Side-chain replacements in a nanobody against calglandulin

Calglandulin is a calmodulin-like protein of the EF-hand family. The site considered here is largely helical, with many nonpolar side chains among acidic ones, and it also takes in a basic stretch near the N-terminus. The binder is a nanobody of 120 residues.

Target sequence: MNLVTRAEFSVEKTKRKKRRELTEEQKQEIKDAFQLFDTDKDNAIDYHELKVAMRALGFDVKKADVLKILKDYDREGSGKISFDDFNEVVTDWILERDPHEEILKAFKLFDDDDSGKISLRNLRRVARELGENMTDEELRAMIEEFDKDGDGEINQEEFIAIMTGDV

Starting nanobody: QVQLVESGGGVVQPGRSLRLSCAASGFGYLSFELGWYRQAPGKQRELVASIMVATGGTNYADSVKGRFTISRDNSKNTMYLQMNSLKPEDTAVYYCATLAWLPSGVADYWGQGTQVTVSS

Co-folded model of the target and the binder:
Amino acid sequence: MNLVTRAEFSVEKTKRKKRRELTEEQKQEIKDAFQLFDTDKDNAIDYHELKVAMRALGFDVKKADVLKILKDYDREGSGKISFDDFNEVVTDWILERDPHEEILKAFKLFDDDDSGKISLRNLRRVARELGENMTDEELRAMIEEFDKDGDGEINQEEFIAIMTGDV
Amino acid sequence: QVQLVESGGGVVQPGRSLRLSCAASGFGYLSFELGWYRQAPGKQRELVASIMVATGGTNYADSVKGRFTISRDNSKNTMYLQMNSLKPEDTAVYYCATLAWLPSGVADYWGQGTQVTVSS
Repeated sequence: MNLVTRAEFSVEKTKRKKRRELTEEQKQEIKDAFQLFDTDKDNAIDYHELKVAMRALGFDVKKADVLKILKDYDREGSGKISFDDFNEVVTDWILERDPHEEILKAFKLFDDDDSGKISLRNLRRVARELGENMTDEELRAMIEEFDKDGDGEINQEEFIAIMTGDV
Repeated sequence: QVQLVESGGGVVQPGRSLRLSCAASGFGYLSFELGWYRQAPGKQRELVASIMVATGGTNYADSVKGRFTISRDNSKNTMYLQMNSLKPEDTAVYYCATLAWLPSGVADYWGQGTQVTVSS
């Protein structure tokens, strides 16, 4: 992990996911799942234990997912990850799976015609309501940044990714 | 360009209160979420409180619930963090931040931070 002072001098585009916290019930679920599979009581779980612990939390993890987690968090090459690392990765997965209710409410405010997508018209309306007088060219550029399908609109999945910082 | 300036930090005794302010400036962007974050020495930056601009919905870290309140004054383009019943563990540099959507993309913008120290 990079030093804290270094983060102060750079754009922190990837830190948006840290804007939210889990509920106490969710935090306890993570602890319980880890403890259930930490059979050696050494505060660390291996590849197999990690896979089953995540599946117990309701994630349909595949081999590639579990190997990537180990690659990212097992810095010493021990074949295991600690509770702190497990807690961090599962927290990220929970926040991505179950987007905050407020994000979904915001999407519905943008999508006022209930089309399931945010159009240029929707974005123009919201910009005016928030006091921004942006041109169509600017608004179109904002949509194009995230419009993977090239249809000129932003679907709900894309909007959630924007709001959670997973772009 | 988006700019954020924090103020209101200082040194206070445990149990006292402080109010932080965050003044925002700039045009040509939409703010999705405004928030207060803090960073104590040797620790990662953590969320303290946030407010979703479109809905007004708030979110608080468990460690500050019931003690801190986030608010906005749209007419002054200012966000506040009211911090009551301060504890030594609240000692940190406090940053305001916005998740902003610009034609060039979405990014977090951060203030320079204001120091809050709670000690007897």

Residues are numbered sequentially along each chain, not by an antibody scheme. All structures are predicted, and effects on binding are read from the scoring of their interfaces, not measured. Each variant is compared with the reference, the best design so far, which is initially the starting nanobody.

The replacement P103W, in CDR3, is inferior by the score. In the reference, the proline rests against target M134, E138 and M142. With tryptophan, the nanobody cannot be placed reliably, so its new contacts are unknown. A large indole may fit poorly where a compact ring sits, and the loop also loses proline's restraint on its backbone.

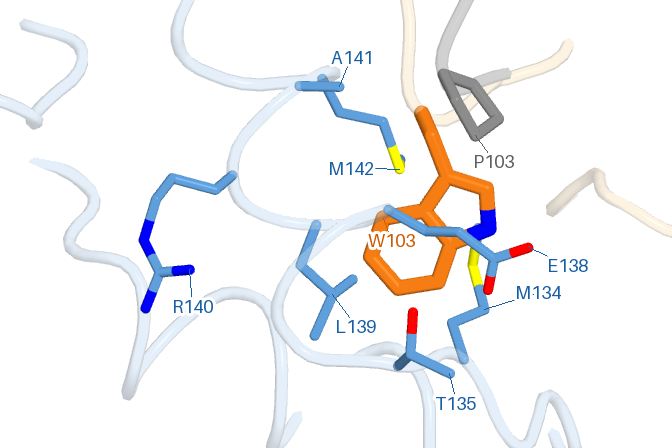
P103W laid onto the reference pose, with the old side chain gray, the new one orange, and target residues, including M134, E138 and M142, blue. Throughout, dashed lines are the polar contacts of just the one model drawn; some don't hold up in repeat predictions, and the text doesn't count them.

G57Y, in CDR2, leaves the score about level. The glycine only grazes target E102, whereas tyrosine lies against it. However, the nanobody shifts and loses hydrogen bonds from its G28, T55 and W101 to target E132, E102 and M142, respectively. The gain and the losses may cancel, and glycine stays.

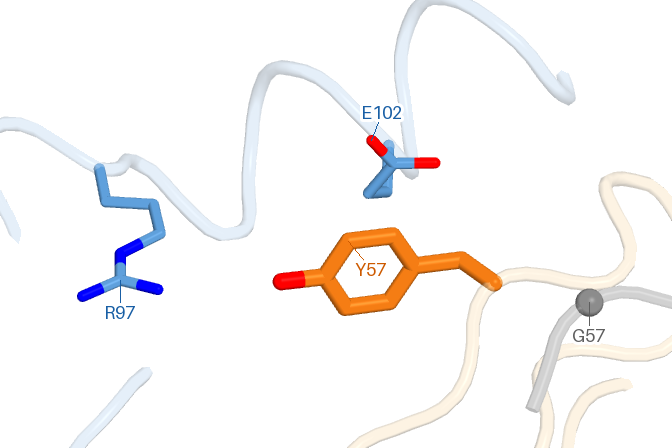
G57Y beside target R97 and E102.

W101K, in CDR3, is predicted to destabilize the complex. The tryptophan sits against target L123, M142 and I154 and forms a hydrogen bond to the M142 backbone. The lysine variant has no dependable pose, but a likely explanation is that a narrow, charged side chain cannot stand in for a broad ring among nonpolar neighbors.

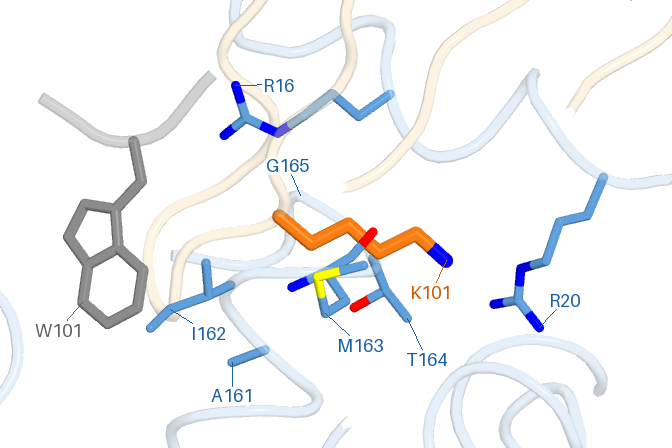
W101K laid onto the reference pose, with target residues including R16, R20, I162 and M163.

In CDR2, M52K gives a variant that is inferior by the score. Methionine touches target E102, I103 and M163. Lysine could in principle pair with the glutamate, but the prediction settles on no clear arrangement. The cost of bringing a charge against the two nonpolar residues probably outweighs any such attraction.

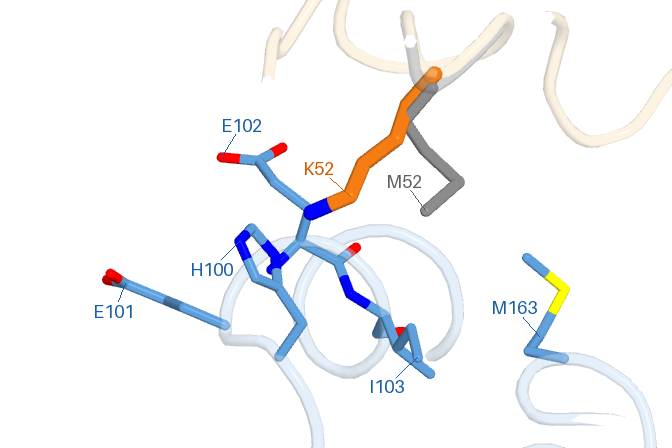
M52K laid onto the reference pose, near target E102, I103 and M163.

T55F, also in CDR2, is about neutral by the score. Threonine forms a hydrogen bond to target E102 and lies along K105, A106 and L109 of the same helix, while phenylalanine finds no consistent partner. The pose moves, the hydrogen bonds from nanobody G28 and W101 disappear, and its P103 leaves target M134. The contacts do not explain why the score holds. Threonine is retained.

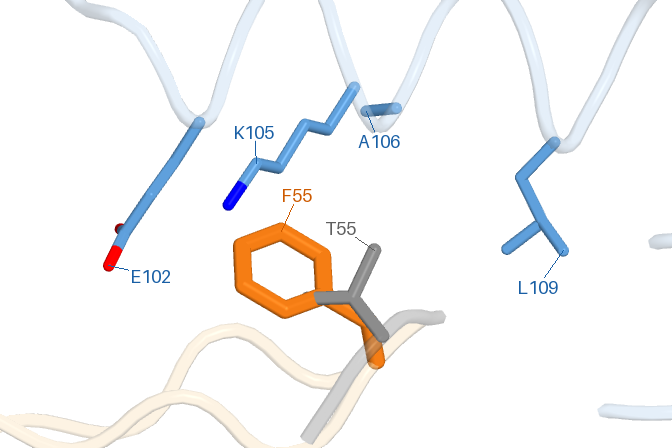
T55F beside target E102, K105, A106 and L109.

With G28A, in CDR1, predicted stability is essentially unchanged. The glycine's backbone hydrogen bond to target E132 gives way to contact between alanine and target M134. As the pose adjusts, nanobody L30 reaches target L123 and nanobody A54 meets target A106. This looks like an even exchange of a polar interaction for nonpolar ones, and the reference stands.

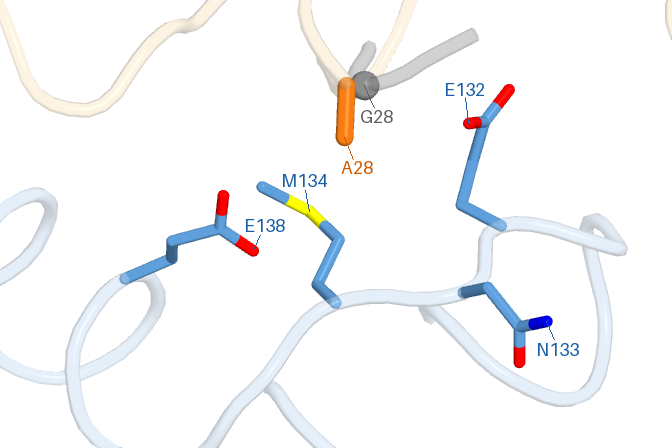
G28A with target E132, N133, M134 and E138.

G57S scores on a par with the reference. Serine's hydroxyl turns the marginal contact with target E102 into a hydrogen bond, but nanobody G28 loses its bond to target E132, and nanobody P103 parts from target M134. The replacement is not kept. Position 57 appears to accept both small and large side chains without profiting from either.

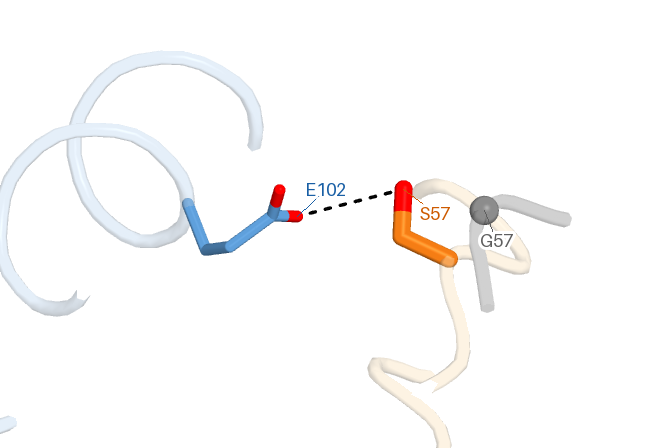
G57S beside target E102.

G28Y is predicted to destabilize the complex. The reference's backbone hydrogen bond to target E132 cannot be followed in this variant, whose placement is uncertain. Since alanine gives up that bond without penalty, the more plausible difficulty is the bulk of tyrosine at this point in CDR1.

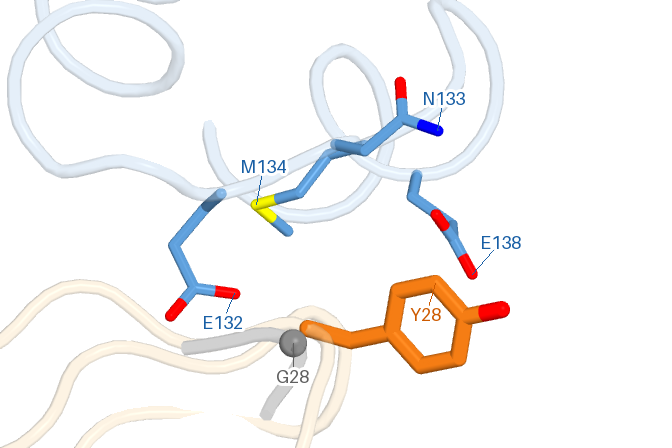
G28Y with target E132, N133, M134 and E138.

The CDR1 replacement F32R is inferior by the score. Phenylalanine lies in a wholly nonpolar patch formed by target F110, F159, I162 and M163. Arginine yields no trustworthy model of the complex, presumably because its charged group would have to shed water in a patch that offers no opposite charge.

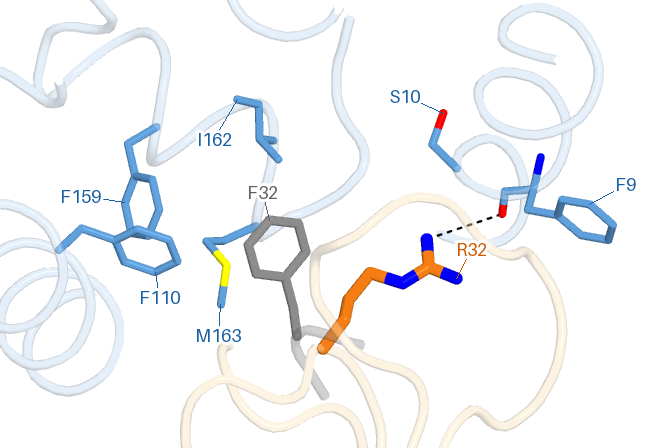
F32R with target residues including F110, F159, I162 and M163.

P103I is predicted to make the complex less stable. Isoleucine keeps the position nonpolar, yet no well-defined pose shows it taking over proline's contacts with target M134, E138 and M142. Taken with the tryptophan result, this suggests that proline's compact shape or backbone restraint matters more here than hydrophobicity alone.

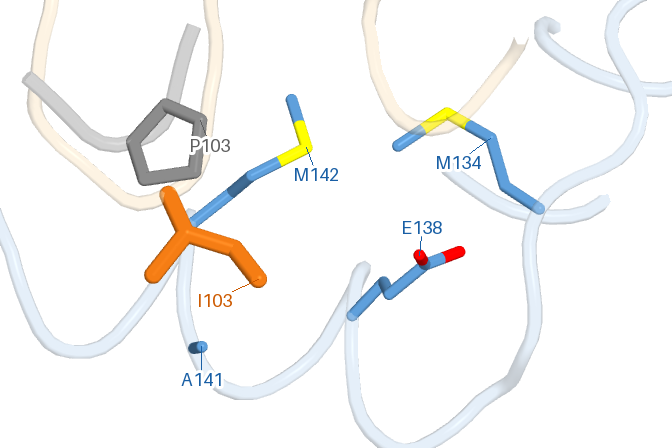
P103I beside target M134, E138, A141 and M142.

L30I, in CDR1, is superior by the score. Leucine contacts target A127, E132 and M142. Isoleucine keeps A127 and M142 but trades the glutamate for target L123 and L130. The two side chains are isomers, so moving the branch closer to the backbone seems to improve the fit to nonpolar neighbors without adding bulk. Elsewhere, nanobody L47 and L99 gain contacts with target E21 and R19, respectively. This variant becomes the reference.

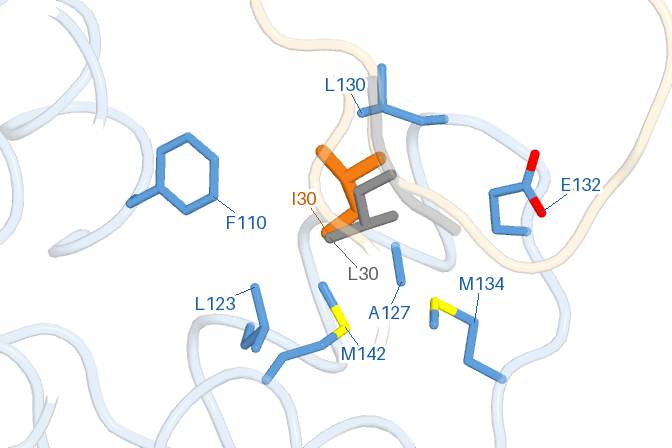
L30I with target residues including L123, A127, L130, E132 and M142.

At the neighboring position, Y29D is inferior to the new reference by the score. Tyrosine only brushes target E132 and M134, and the aspartate variant cannot be positioned with confidence, so the contacts explain little. Repulsion from target E132 is one possibility, and a role for tyrosine in shaping CDR1 is another.

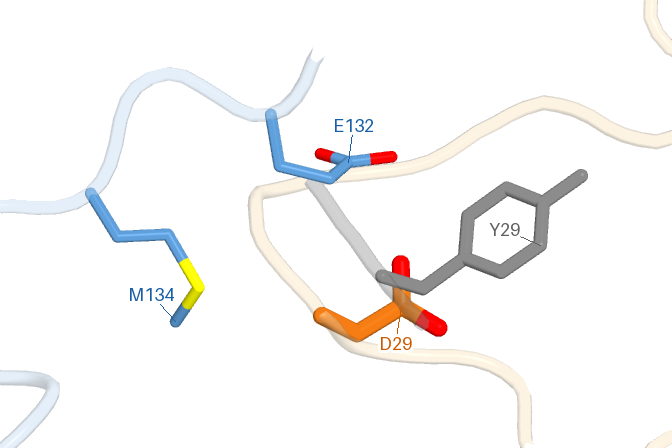
Y29D beside target E132 and M134.

D108N, in CDR3, makes little difference to the score. In the current reference, aspartate forms salt bridges with target R16 and R19, whereas the uncharged asparagine holds no lasting contact. The nanobody moves, also losing the contacts of its E33 and Y37 with target R19 and of its L47 with target E21. These losses do not account for a level score, though exposed salt bridges often contribute little because water competes for the charges. Aspartate remains.

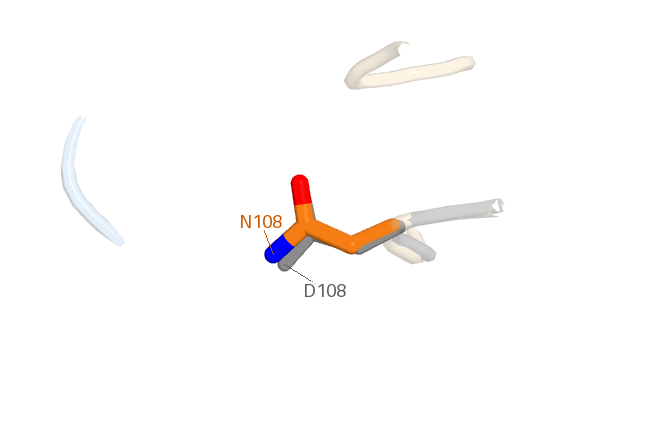
D108N with the reference nanobody laid onto the new pose and no target residue near enough to be drawn.

F32L is predicted to stabilize the complex greatly. Phenylalanine touches target F110, F159, I162 and M163, and the smaller leucine keeps only F110 and M163. In the altered pose, nanobody W101 reaches target I162 and nanobody T55 rests against target E102, while nanobody L47 leaves target E21. The benefit may therefore be indirect: leucine stays nonpolar, unlike arginine, and its smaller size could let other residues settle more closely. The reference now carries L30I and F32L.

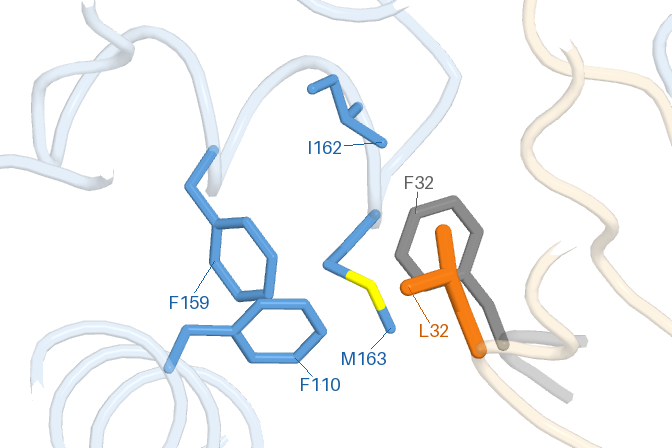
F32L with target F110, F159, I162 and M163.

L99Y, in CDR3, is superior by the score. In the reference, leucine touches only target M163. Tyrosine keeps that contact, lies against target R16, and forms hydrogen bonds to the backbone of target I162 and G165. A ring tipped with a hydroxyl seems well suited to a spot where nonpolar surface adjoins accessible backbone. The accompanying shift brings nanobody V53 onto target L130, but separates nanobody L32, M52 and V106 from target F110, A106 and I162, respectively. L99Y is carried forward.

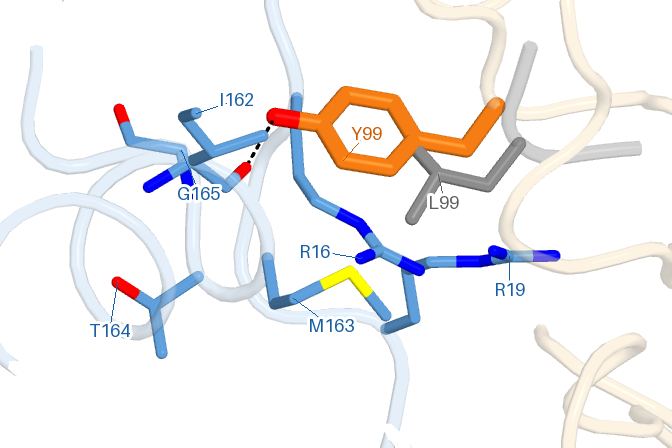
L99Y with target residues including R16, I162, M163 and G165.

By the score, W101R is far inferior. The tryptophan now contacts target L123, M142, F146, I154 and I162 and still bonds to the M142 backbone. With arginine, no reliable pose emerges. Arginine and lysine can both donate hydrogen bonds, so their shared result suggests that this hydrophobic pocket needs a broad, uncharged side chain as well as a donor.

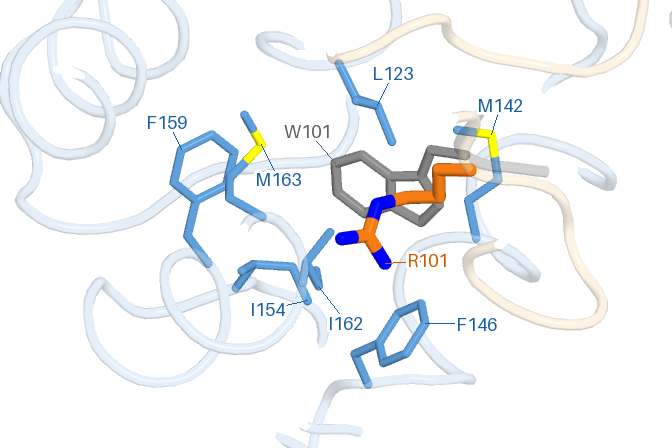
W101R laid onto the reference pose, with target residues including L123, M142, F146, I154 and I162.

T55W is predicted to destabilize the complex. Like threonine, tryptophan touches target E102, K105, A106 and L109, although its hydrogen bond goes to the E102 backbone. The pose changes, and contacts are lost between nanobody M52 and target E102 and between nanobody D108 and target R16. Phenylalanine is tolerated here in the starting design, so the cost may come from fitting a still larger ring into an interface that has since rearranged.

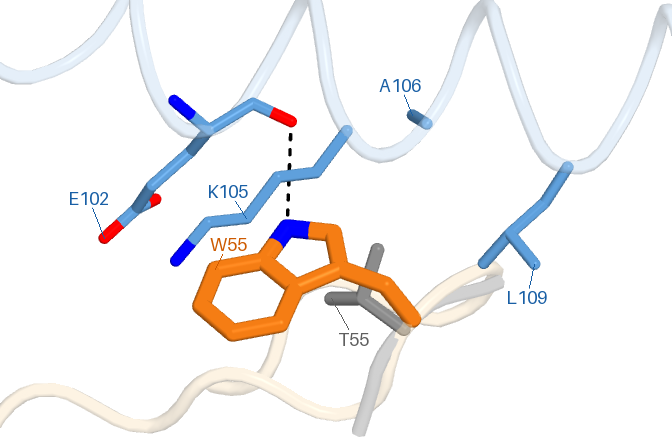
T55W beside target E102, K105, A106 and L109.

The best design of the series combines L30I, F32L and L99Y. It is far superior to the starting nanobody by the score, and its interface is predicted with confidence.

Final nanobody: QVQLVESGGGVVQPGRSLRLSCAASGFGYISLELGWYRQAPGKQRELVASIMVATGGTNYADSVKGRFTISRDNSKNTMYLQMNSLKPEDTAVYYCATYAWLPSGVADYWGQGTQVTVSS

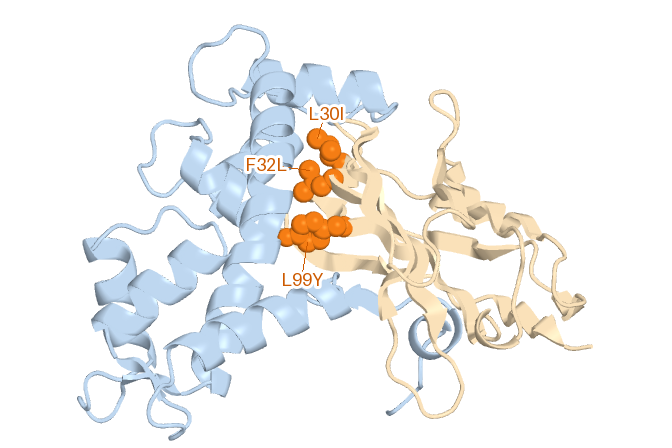
The final complex, with the target pale blue, the nanobody pale orange, and the side chains introduced by L30I, F32L and L99Y as orange spheres.

Against calglandulin, the predictions favor a nonpolar core of well-fitted side chains, supported by hydrogen bonds to the target backbone. In CDR3, this means tryptophan at 101 in the pocket around target M142, proline at 103, and tyrosine at 99 to reach the backbone near the target's C-terminus. In CDR1, they favor medium-sized aliphatic residues, with isoleucine at 30 against target L123 and L130 and leucine at 32 against target M163, alongside a small residue at 28 and tyrosine over aspartate at 29. In CDR2, methionine at 52 and threonine at 55 suit the helix bearing target E102.

Nanobody position 57 and the charge at 108 appear less decisive. In the final model, nanobody D108, W110 and Q112 pair backbone to backbone with target T14, E12 and S10, though no variant isolates the value of that pairing. The predictions chiefly disfavor positive charge at nanobody positions 32, 52 and 101, the loss of proline at 103, and bulk such as tyrosine at 28 or tryptophan at 55.